# A minibinder against a bacterial four-helix bundle protein

The target is a four-helix bundle protein from Bacteria.

Target sequence: MTQPSSKYDLEERTAQFGESVIILCRTIKQDSICSPIINQLIRSATSIGANYSEANAASSRKDFSNKIFICKKEAQETRHWLRMLRTALPSLAEPPEPIVSECQELTLIFQKITSSLRQNTGTLKIDKLKI

Starting binder sequence: MKKEEVIEVFEELKEDLRAFIKDFQDDKSEFSSERTVRDVKNILKDQIEYIIEVLENNKDDFDLSEEEYEEMLKEFEEMLEELDQ

Computed backbone of the complex, before any changes:
Amino acid sequence: MTQPSSKYDLEERTAQFGESVIILCRTIKQDSICSPIINQLIRSATSIGANYSEANAASSRKDFSNKIFICKKEAQETRHWLRMLRTALPSLAEPPEPIVSECQELTLIFQKITSSLRQNTGTLKIDKLKI
Amino acid sequence: MKKEEVIEVFEELKEDLRAFIKDFQDDKSEFSSERTVRDVKNILKDQIEYIIEVLENNKDDFDLSEEEYEEMLKEFEEMLEELDQ
């Protein structure tokens, strides 16, 4: 069986992560403390895949780089909101562990990608070559 | 664009990619899963393949000699092979 290309596997992986966060949040009884945390968590978690999909469709290396940095930011923010949610719902400590672990993995992936893109590197200059 | 500018851009790309490949290989053990290692490796390969595509599709516009073109292509292809280890 042929392995799918990396951009499709990570695109599916980030979409599945967003889905898992949505499923988690559907199990939570809403109140005035949890609702604003859940709103932020769902936004940031689903934004990871949305921005990665846009990166894959980027028309320039600069646009690709910008979208990847956004993916990193959204993954880091999602980790923050997962921590906030765990605090708001102490009884939830066990169920989120696979989600927390996957959020950390996605953060590491985007950290490595962004470190390779170096600000004002040749990757950004390649756009000039196509003119 | 002047040939010297093209060569300079590709040299910068080469140096950036070699630094990232080294960083990736040094840090492999920090990733918790084979899926994550594969995803990072394949994204690197996609970046290198894109650069090769630009070089191949614009060879005539870059005003590179056959020797200059083949040398550049060889170096990026060697990077792809290194990642497959």

Every structure and effect described here is predicted, and none rests on a binding measurement.

## Helix 1 and the target's C-terminal region

The first candidate combines L13F, F20Y, D27Y and R38Q. In the starting binder, L13 rests against target G122 and I126, F20 against K112 and S116, and R38 against Q3, while D27 forms a salt bridge with K112. The set is expected to reduce affinity. No reliable binding geometry emerges, so the cause is unclear.

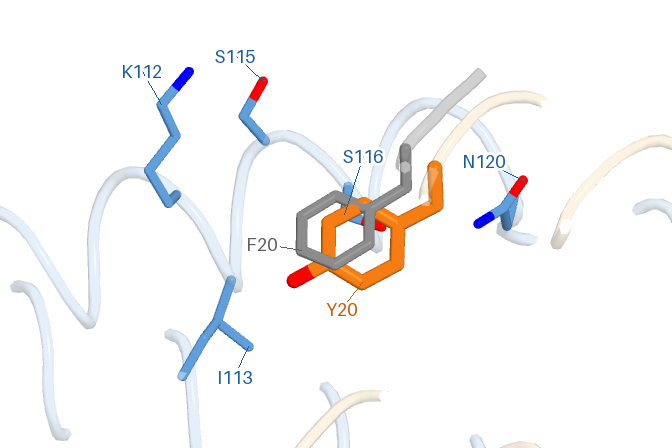
F20Y near target K112, S116 and N120, with the old side chain gray, the new one orange and target residues blue. These views use one predicted model apiece and draw its polar contacts as dashes; only those that persist from model to model count as bonds in the text.

L13A on its own trims the leucine lying against target G122 and I126. Predicted affinity is about unchanged, and the start remains the running best. The alanine meets T123 and I126, and binder V9 and F10 also reach I126, perhaps offsetting lost polar contacts with target R118 and K130.

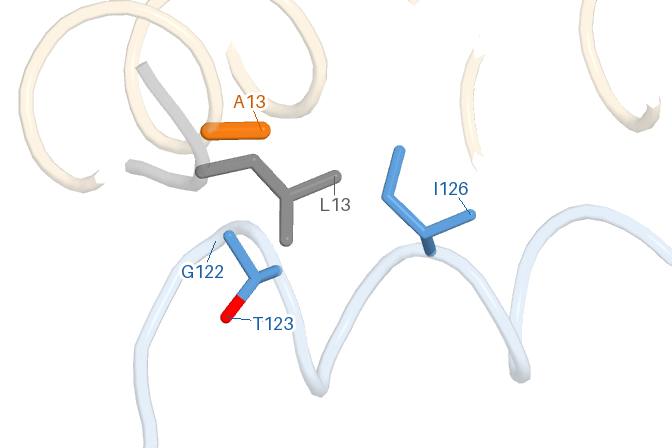
L13A beside target G122, T123 and I126.

## The target-facing sides of both helices

Next come D23G, Q47R, I51L and F62L. Binder D23 only grazes target K112, Q47 lightly touches R61, I113, S116 and L117, I51 brushes I126, and F62 lies against L129. The candidate is predicted to destabilize the complex. Its placement is uncertain, though an arginine near target R61 could plausibly be repelled.

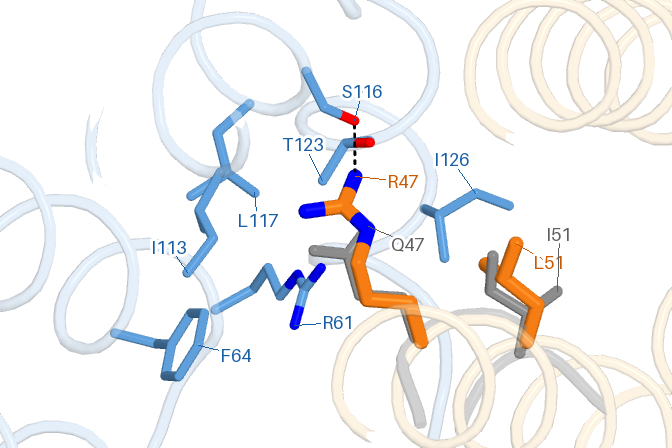
Q47R and I51L near target R61, S116, L117 and I126.

F10A, A19L and R35Y follow. Binder F10 contacts target L129, A19 has no consistent partner, and R35 pairs with D9 while lying against the like-charged R13. Together they are expected to reduce affinity sharply. The binder finds no dependable position, and losing the charge opposite D9 is one possible cause.

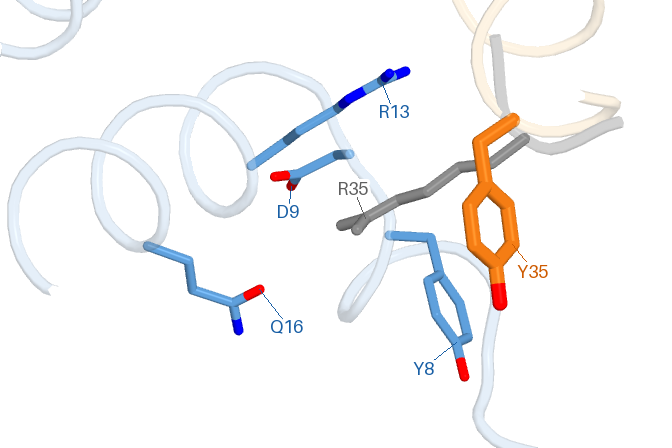
R35Y near target D9, R13 and Q16.

Another candidate joins R35Y to L13S and Y50D. Besides R35's salt bridge, this involves L13's contacts with target G122 and I126, and Y50, which sits against R61 and I126 and hydrogen-bonds to K130. The complex is predicted to be strongly destabilized, again without a trustworthy geometry. Sharing R35Y with the previous candidate makes that substitution a suspect, but neither isolates it.

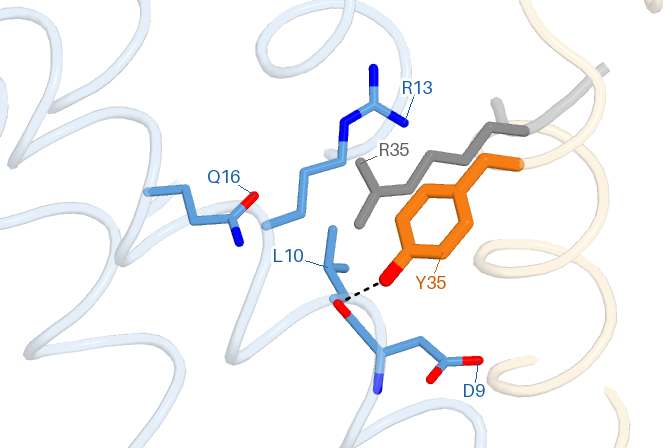
R35Y beside target D9, L10 and R13.

V9I and F10Q alter two binder residues that touch target L129, with V9 also meeting K125. Expected affinity hardly moves, so the starting design stays. I9 keeps the valine's partners and Q10 has no lasting contact, suggesting that the aromatic ring is dispensable in this setting.

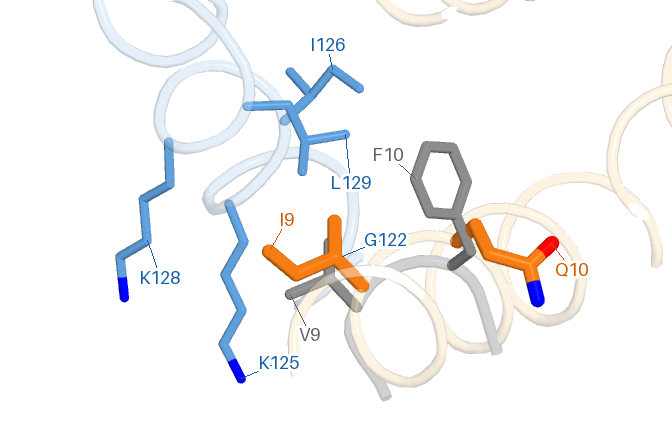
V9I and F10Q near target K125, I126 and L129.

## Helix 2, the preceding loop and helix 1

T36S removes a methyl group from a binder residue that hydrogen-bonds to target R13 and E105 and touches I109. This is predicted to stabilize the complex and gives a new running best. Serine keeps those interactions, and binder F31 now settles against E105 and I109. The smaller side chain probably lets the loop fit more snugly while preserving the hydroxyl.

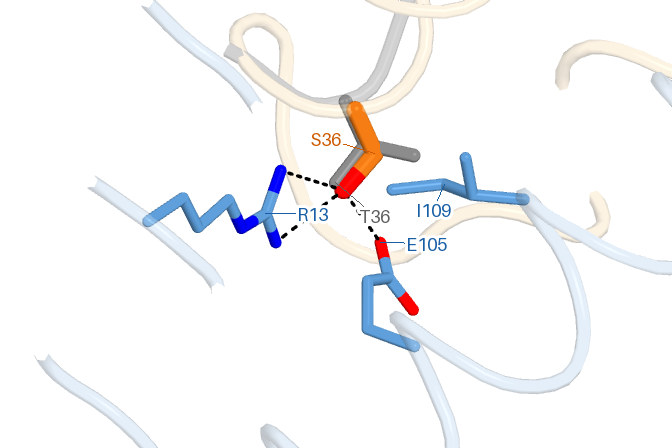
T36S among target R13, E105 and I109.

L13A returns, now with N42D. In the running best, L13 lies against target K125 and N42 against S6. The pair is expected to enhance affinity, and both are carried forward. D42 stays on S6, A13 meets G122, T123 and I126, and binder D16 gains a hydrogen bond to the G122 backbone. Helix 1 may sit closer, but L13A was neutral earlier and N42D is never tested alone, so the credit cannot be assigned.

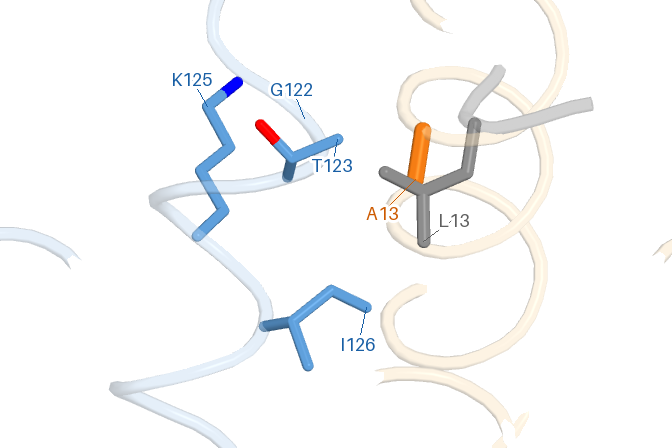
L13A near target G122, T123, K125 and I126.

A19G, E30S and R35S shorten three binder side chains: A19 has no regular partner, E30 skims target L108, and R35 bridges to D9. A large drop in affinity is expected. Positions 19 and 30 engage the target as little as before, while S35 loses D9 and scarcely reaches R13. The missing salt bridge is a likely cause, although glycine may also weaken helix 1.

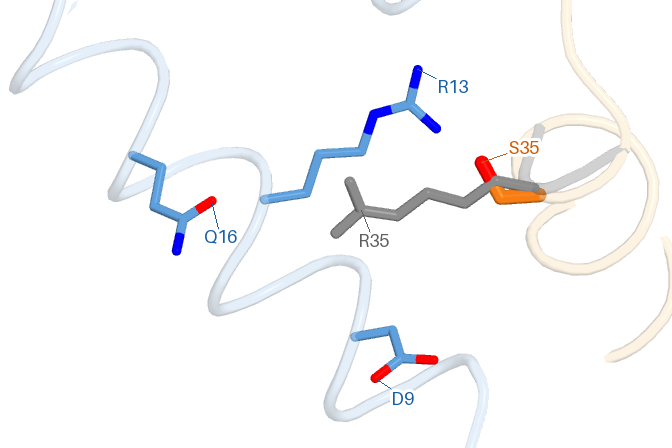
R35S opposite target D9, R13 and Q16.

S32K replaces a loop serine that hydrogen-bonds to target E105, partly through the backbone. The complex is predicted to be about as stable, and the substitution is not kept. Lysine retains the backbone bond and adds one to target S101, apparently an even trade for the serine's side-chain bond.

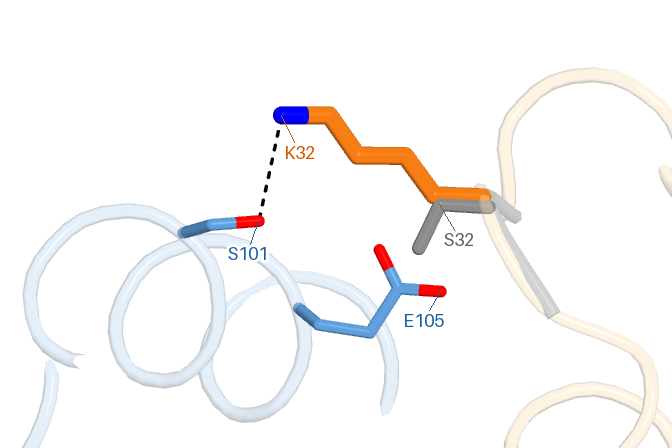
S32K beside target S101 and E105.

## The target's last helices and the binder's N-terminus

D16E, F20I and D27E arrive together. Binder D16 touches target N120 and bonds to the G122 backbone, F20 rests on K112 and S116, and D27 pairs with K112. The candidate is expected to enhance affinity and becomes the running best. E16 hydrogen-bonds to T121 and to the backbone of both T121 and G122, plausibly thanks to its longer reach. I20 lies against S116, Q119 and N120, and E27 keeps its salt bridge. Binder E30 and D46 gain salt bridges to target K112 and R61, and Q47 bonds to N120. The gain belongs to the set as a whole.

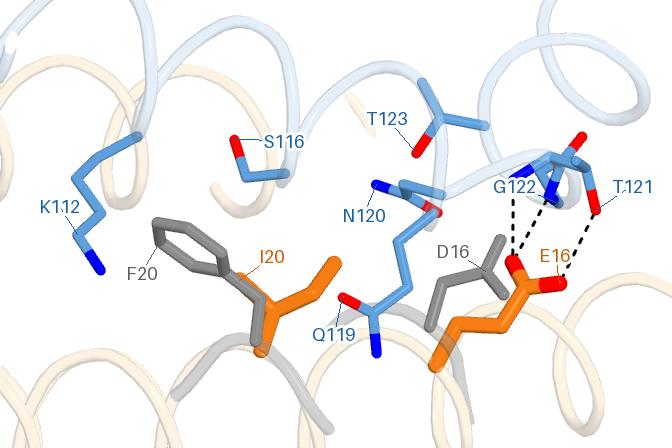
D16E and F20I along target S116, Q119, N120, T121 and G122.

The next candidate carries V9A, E12Q, R38M and V54W. Binder V9 contacts target K125, I126 and L129, E12 forms a salt bridge with K125, R38 brushes Q3 and P4, and V54 meets I126 and K130. The combination is predicted to stabilize the complex, and all four are retained. Q12 hydrogen-bonds to T121 and K125, A9 keeps only K125, and M38 makes no persistent contact. W54 covers I126 and L129 and bonds to the I126 backbone. The indole may take over nonpolar surface that V9 gives up, though no substitution is isolated.

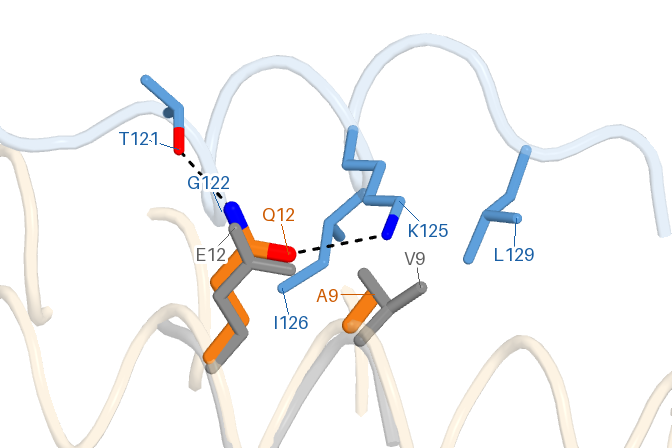
V9A and E12Q near target T121, G122, K125, I126 and L129.

K2L changes a binder lysine with no steady partner on the target. Affinity is expected to stay much the same, and the running best stands. Leucine is equally unengaged, which probably explains the indifference.

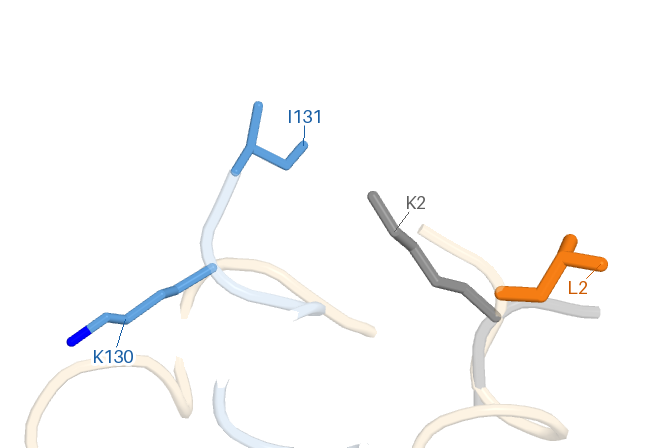
K2L with target K130 and I131.

## Side chains facing target D9, K125 and N120

R35F, made alone, replaces the arginine that pairs with target D9 and lies along R13. It is predicted to destabilize the complex severely. Phenylalanine loses D9 and hardly reaches R13. Every candidate with tyrosine, serine or phenylalanine here fares far worse in the predictions, suggesting that arginine's charge and reach matter more than bulk.

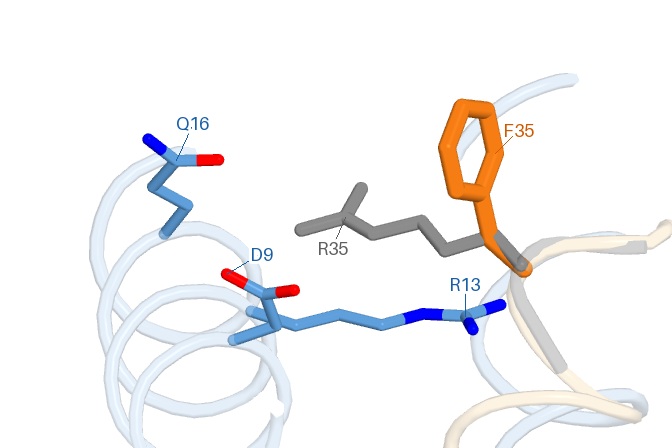
R35F facing target D9, R13 and Q16.

Q12E is paired with F62W. Binder Q12 hydrogen-bonds to target T121 and K125, while F62 only skims I131. These are expected to reduce affinity. E12 keeps T121 and regains the K125 salt bridge, W62 finds no stable partner, and binder I51 loses T123. The contacts do not clearly explain the decline, but the restored salt bridge is not enough to prevent it.

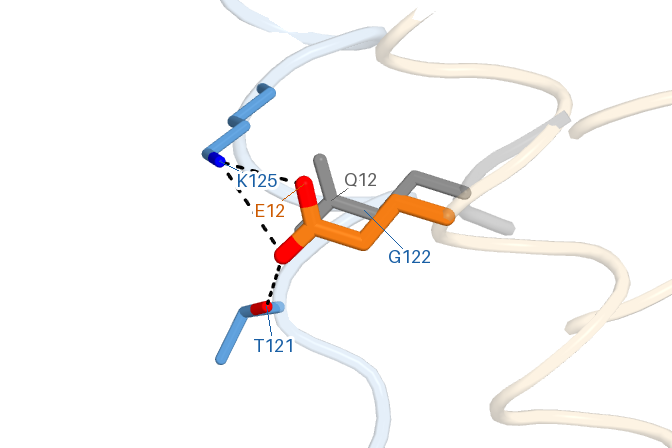
Q12E beside target T121, G122 and K125.

Q47F replaces a binder glutamine that hydrogen-bonds to target S116 and N120 and touches L117. The predicted effect is to destabilize the complex. The ring contacts L117 and N120 but cannot make those bonds, and binder Q12 loses T121, G122 and K125. The added bulk may disturb the seating of helix 1.

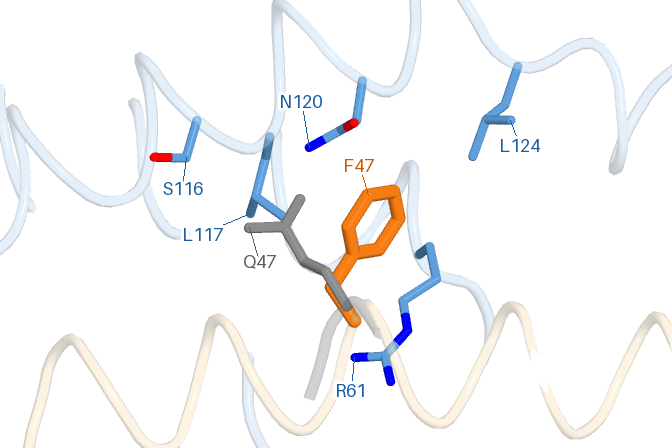
Q47F near target S116, L117 and N120.

## The whole interface

The best design overall is the candidate that introduced V9A, E12Q, R38M and V54W, which also carries T36S, L13A, N42D, D16E, F20I and D27E. Its interface is modelled with confidence, and it is expected to bind far more strongly than the start.

Final binder sequence: MKKEEVIEAFEQAKEELRAIIKDFQDEKSEFSSERSVMDVKDILKDQIEYIIEWLENNKDDFDLSEEEYEEMLKEFEEMLEELDQ

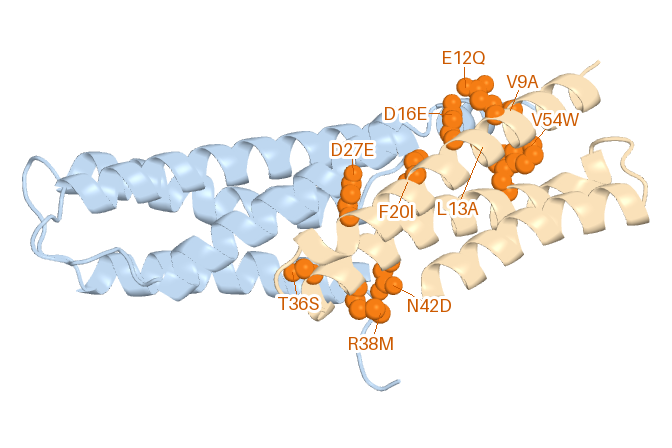
The final complex, with the target pale blue, the binder pale orange and side chains that differ from the start as orange spheres.

The predictions most clearly favor arginine at binder position 35 opposite target D9, a small hydroxyl at 36 between R13 and E105, and glutamine over phenylalanine at 47 beside S116 and N120. Single substitutions support each of these.

With support only from combinations, they favor glutamate at 16 and glutamine at 12 for hydrogen bonds around target T121, isoleucine at 20 against S116 to N120, small residues at 9 and 13, and tryptophan at 54 over I126 and L129. In the final model, binder F31, V40, I43 and Y50 supply further packing, while acidic E27, D39 and D46 pair with target K112, R13 and R61.

The changes to avoid are aromatic or short polar replacements for R35 and a bulky nonpolar ring at 47. Leucine at 2 and lysine at 32 offer no predicted benefit.